Client: The target is dihydrofolate reductase from Bacteroidota: MKLSILAAIDRNYGIGKDNALLWHLPADLRFFKTKTTGHTIIMGRNTFESIGGGKPLPNRTTIILTKNPHYNAPENCKIAHSLQHAIDMCANKDELFICGGAQIYALALPLVHTMYITHVHATLQADTFFPKWNPNEWKKVSETHCDADEKHAYSYTFAEYIKY

The starting minibinder is: MDDGDEKVLKEVKKELKKLFREKEFVDLGLDYIKKKKNDDDLLEIAAKELRKRIKDIPIDPELKEEVIKVVKKHLPRFIQNLKNFLALQ

Consultant: Every structure and binding effect we discuss is computed, not measured.

Client: Assume the binder takes Q80→H, A87→S and L88→D. Is binding predicted to drop?

Consultant: Yes, sharply, and no reliable pose remains. All three sit in binder helix 4, where Q80 hydrogen-bonds to the backbone of target W23, A87 touches target L29, and L88 nestles against target L29, F32 and L57. A charge in that greasy patch is probably costly, though the substitutions are not separated. The starting design remains the incumbent.

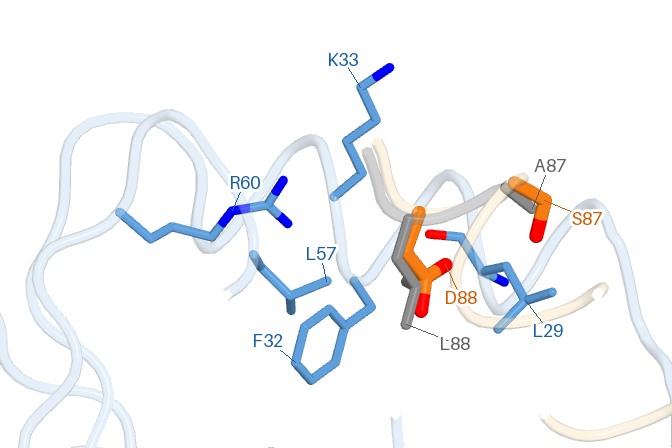
L88→D and A87→S overlaid on the incumbent's pose near target L29, F32 and L57, with old side chains gray, new ones orange and target residues blue. Dashes in these pictures mark polar contacts in a single prediction; the description keeps to bonds found in a majority of the models.

Client: Does L30→M, in helix 2, reduce predicted binding?

Consultant: No, it holds about level. Methionine lies against target K55 as leucine does, so either nonpolar chain seems to suit that lysine's hydrocarbon stem. The incumbent keeps L30.

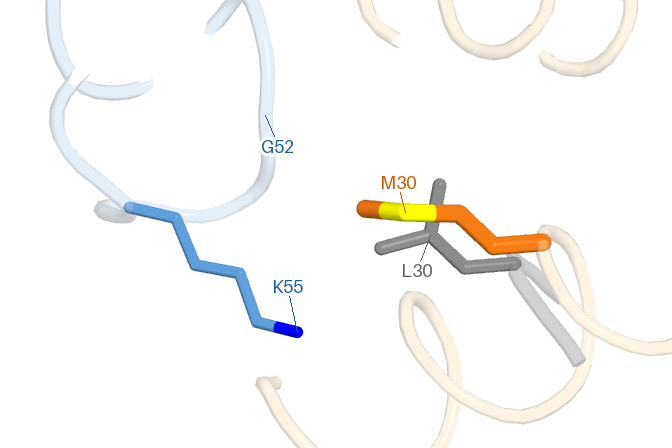
L30→M beside target G52 and K55.

Client: Give a verdict on R21→P with Q80→E: tighter, looser, or the same?

Consultant: Far looser in the prediction, with no dependable pose. R21, in binder helix 1, forms a salt bridge with target E49 and hydrogen-bonds to target N19 and S50. Proline can do neither and tends to break helices, while E80 brings a charge near target H24. Either could contribute.

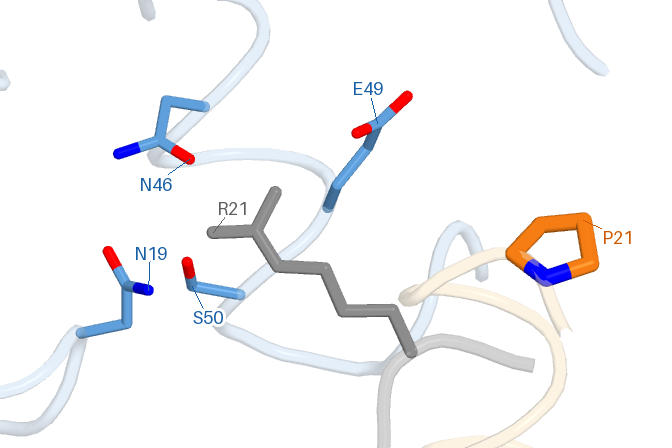
R21→P overlaid on the incumbent's pose near target N19, E49 and S50.

Client: Do F85→L and A87→G leave predicted binding unchanged?

Consultant: No, it falls steeply, and the binder cannot be placed with confidence. Its F85 ring covers target I51, G52, K55 and L57. Leucine probably fills that space less well, while glycine removes the methyl touching target L29 and may loosen helix 4.

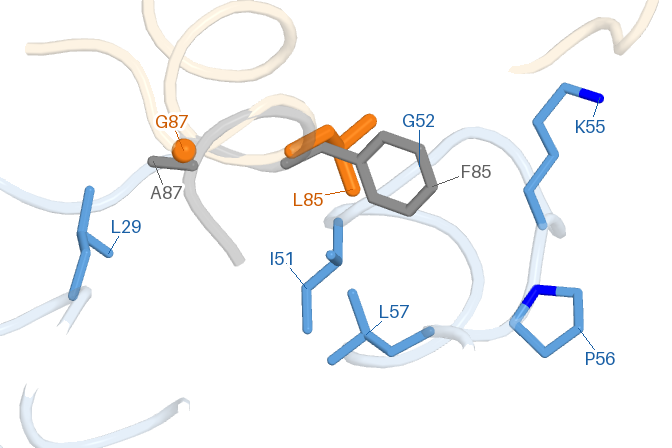
F85→L and A87→G overlaid on the incumbent's pose near target L29, I51, K55 and L57.

Client: Assume K23→F is introduced in helix 2. Is binding predicted to drop?

Consultant: Yes, it drops, and the pose becomes uncertain. Binder K23 has no lasting contact with the target, so the contacts do not explain this.

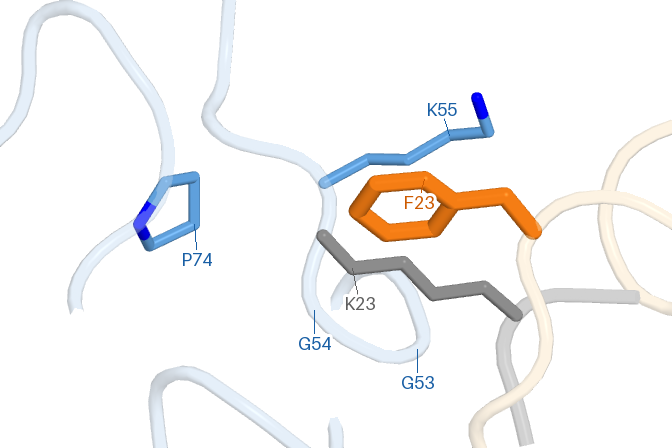
K23→F near target G53, G54 and K55.

Client: Does L82→Y, in helix 4, reduce predicted binding?

Consultant: No, it increases it, and this design becomes the incumbent. Neither residue steadily touches the target, so the effect is presumably indirect, perhaps through how the helices sit together. Binder H74 now hydrogen-bonds to target D18, and binder R21 leans on target E49, although binder R77 and N84 lose hydrogen bonds to target K17 and H24.

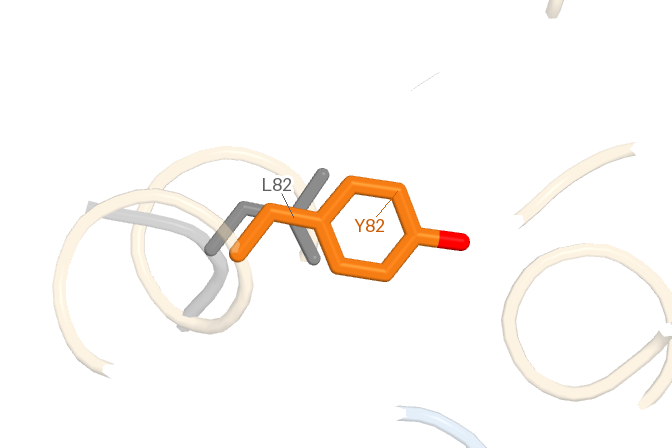
L82→Y, with no target residue close enough to draw.

Client: What is the verdict on K73→V, N84→V and A87→V together?

Consultant: Predicted binding is much looser, with no trustworthy pose. In the incumbent, N84 rests on target L29, while K73 and A87 only graze the target. Valine branches close to the backbone and favors helices poorly, so three of them may unsettle helix 4.

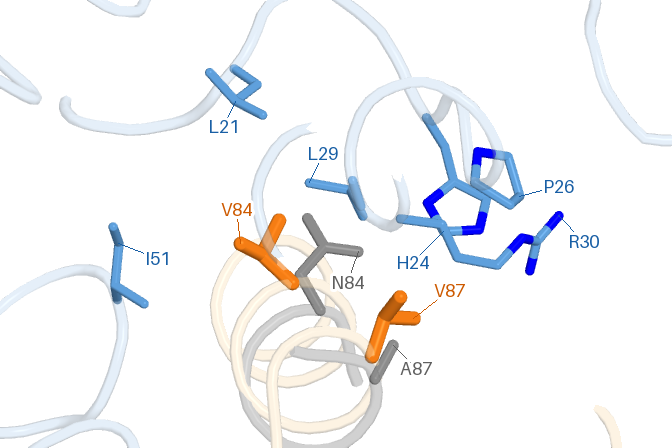
N84→V and A87→V near target H24, P26 and L29.

Client: Is predicted binding unchanged by N81→S with L88→Q?

Consultant: No, it goes far down, and no convincing pose emerges. Binder N81 hydrogen-bonds to the backbone of target N19, which serine may be too short to reach. Glutamine puts a polar group where L88 meets target L29, F32 and L57. That echoes the aspartate design, though again the change is not isolated.

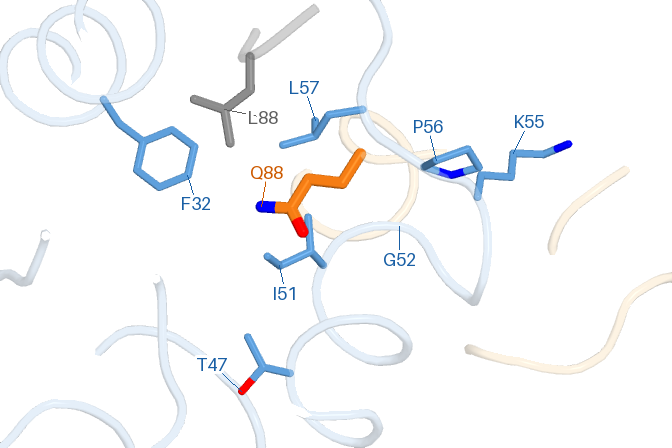
L88→Q overlaid on the incumbent's pose near target F32, I51 and L57.

Client: Assume L88→P comes alone. Is binding predicted to drop?

Consultant: Yes, heavily, again without a reliable pose. This isolates position 88. Proline lacks leucine's reach into the nonpolar patch and may distort the end of the helix, whose backbone hydrogen-bonds to target R60.

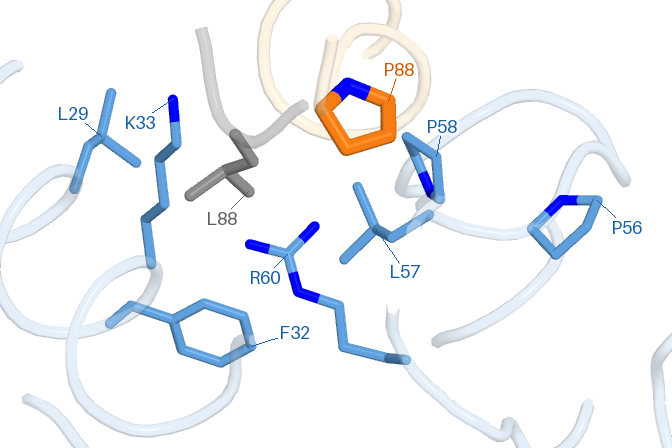
L88→P overlaid on the incumbent's pose near target L29, F32, L57 and R60.

Client: Do Q80→N and N84→D reduce predicted binding?

Consultant: Yes, they do. The incumbent's Q80 hydrogen-bonds to target H24, and the shorter asparagine loses steady contact altogether. D84 picks up a bond to H24 and still touches target L29, but a charge beside that leucine may be unwelcome.

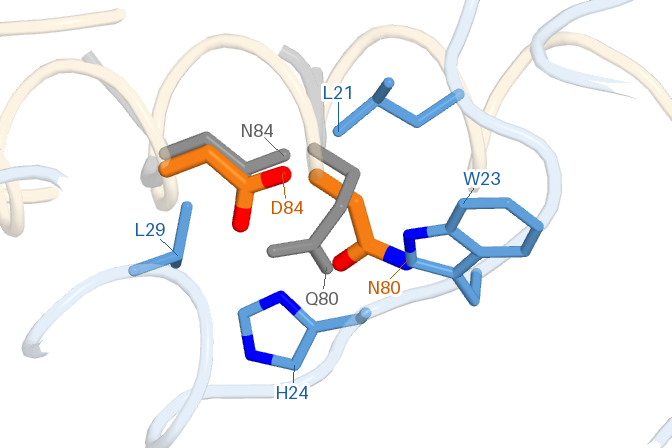
N84→D and Q80→N near target W23, H24 and L29.

Client: Tighter, looser, or the same with R21→L and D27→E?

Consultant: Looser, as modelled. Leucine gives up R21's salt bridge to target E49 and its hydrogen bonds to target N19, N46 and S50. In helix 2, E27 keeps the charge of D27 but loses its salt bridge to target K55, which suggests that length matters too.

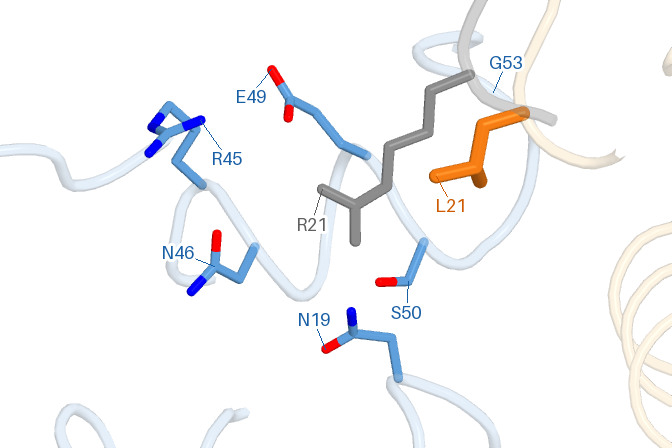
R21→L near target N46, E49 and S50.

Client: Do D27→L, F78→Y and F85→Y leave predicted binding where it is?

Consultant: No, it goes down. Y85 preserves most of the ring's packing and adds a hydrogen bond to the backbone of target P56, while Y78 loses a faint contact with target D18 and N19. L27 cannot pair with the charge of target K55, a plausible cause but not an isolated one.

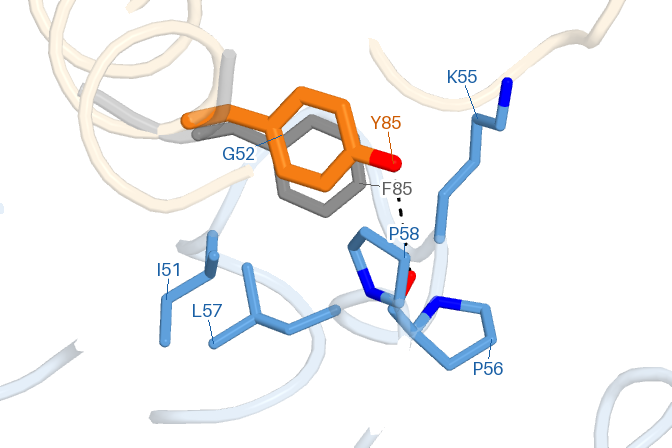
F85→Y against target I51, K55, P56 and L57.

Client: Suppose R21→P comes with R77→F. Is binding predicted to drop?

Consultant: Yes, greatly, and the placement becomes unreliable. The binder gives up the arginines that pair with target E49 and D18. Neither replacement can answer an acidic side chain, and proline may also bend helix 1.

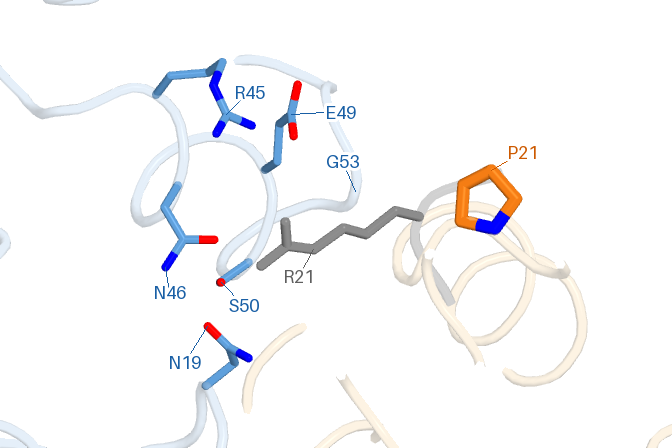
R21→P overlaid on the incumbent's pose near target N46, E49 and S50.

Client: Does A87→W reduce predicted binding?

Consultant: Yes, it reduces it. Alanine only brushes target L29 and K33, whereas tryptophan spreads over target H24, P26 and L29. But the pose shifts, and binder R21 loses its hydrogen bond to target N46 and its packing on E49. The gain in one place seems to be paid for in another.

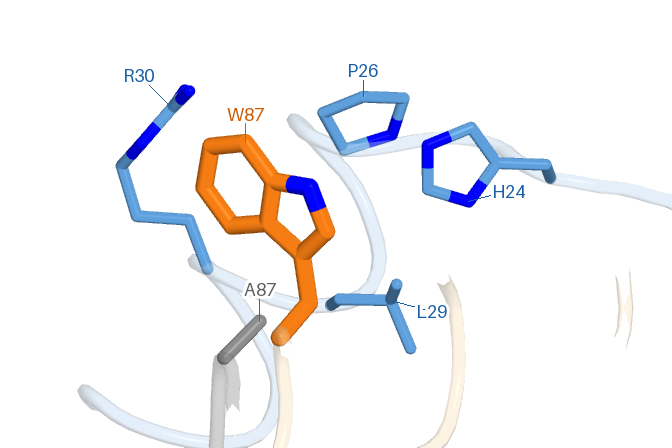
A87→W beside target H24, P26, L29 and R30.

Client: Give a verdict on K73→D, H74→M and A87→W together.

Consultant: Tighter, by prediction, and this is the new incumbent. K73 hardly reaches the target, but D73 forms a salt bridge with target K17, despite lying near the negative D18. M74 keeps the histidine's packing on target D18 without its hydrogen bond, and W87 covers target P26 and L29. In helix 1, binder K13 now pairs with target D18, and binder K17 hydrogen-bonds to target N19. Since tryptophan alone scores a predicted loss, the improvement needs one or both of the other substitutions, which may anchor the opposite end of helix 4.

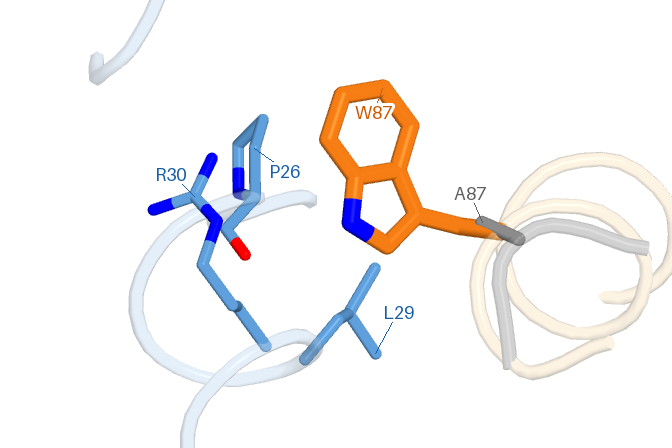
A87→W beside target P26, L29 and R30.

Client: Does Q80→V leave predicted binding unchanged?

Consultant: Yes, about unchanged, so the incumbent keeps Q80. Valine loses the hydrogen bond to target H24 but still rests against it, and binder N81 and N84 gain bonds to the backbone of target L21 and W23. The glutamine's bond looks dispensable here.

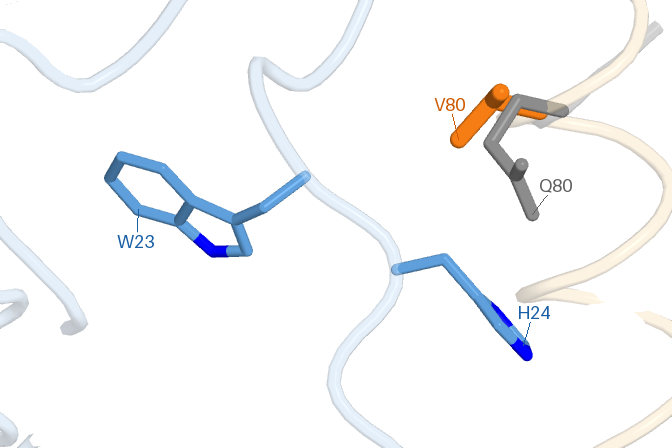
Q80→V beside target W23 and H24.

Client: Assume L30→F and L88→M are introduced. Is binding predicted to drop?

Consultant: No, it is predicted to rise, and both are carried forward. The F30 ring keeps leucine's contact with target K55 and extends to G52, where the absence of a side chain likely leaves room. M88 loses target L57 but retains L29, F32 and the backbone bond to R60. Unlike aspartate, glutamine or proline, it is both nonpolar and comfortable in a helix. Neither substitution can be credited alone.

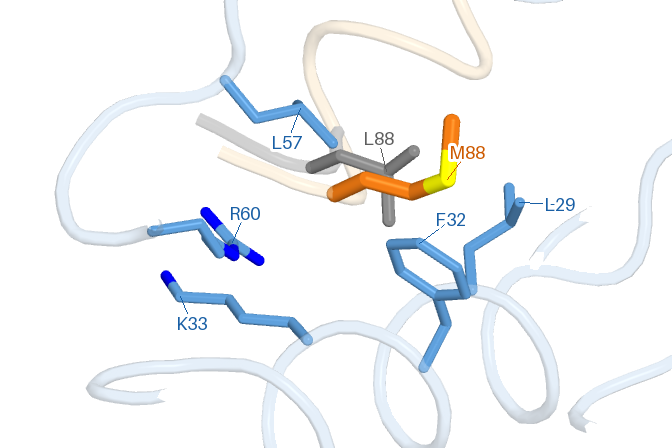
L88→M near target L29, F32, L57 and R60.

Client: Which design is best overall?

Consultant: That last one, with L30→F, K73→D, H74→M, L82→Y, A87→W and L88→M. It is predicted to bind far better than the start, with a confidently modelled interface. Its sequence is: MDDGDEKVLKEVKKELKKLFREKEFVDLGFDYIKKKKNDDDLLEIAAKELRKRIKDIPIDPELKEEVIKVVKDMLPRFIQNYKNFLWMQ

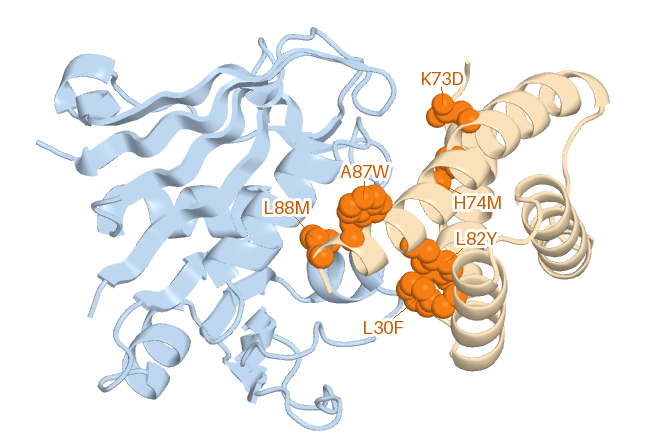
The whole final complex, with the target pale blue, the binder pale orange and side chains that differ from the start as orange spheres.

Client: What does this target want from a binder?

Consultant: The predictions favor a nonpolar core supplied by helix 4: phenylalanine at binder position 85 against target I51, G52, K55 and L57, and leucine or methionine at 88 against target L29 and F32. Binder position 30 suits a nonpolar side chain along target K55. Tryptophan at 87 is favored only in company with D73 and M74, and tyrosine at 82 helps without steady target contact.

Around that core, they favor matched charges: binder R21 with target E49, binder D27 with target K55, binder D73 with target K17, and binder K13 and R77 with target D18. Asparagines at 81 and 84 supply hydrogen bonds, while 80 accepts glutamine or valine against target H24.

The predictions disfavor proline in the contacting helices, polar or charged groups at 88, a smaller side chain at 85, phenylalanine at 23, and giving up the salt bridges at 21 and 27. Many of these warnings come from combined substitutions, so they apply more firmly to those combinations than to any single residue.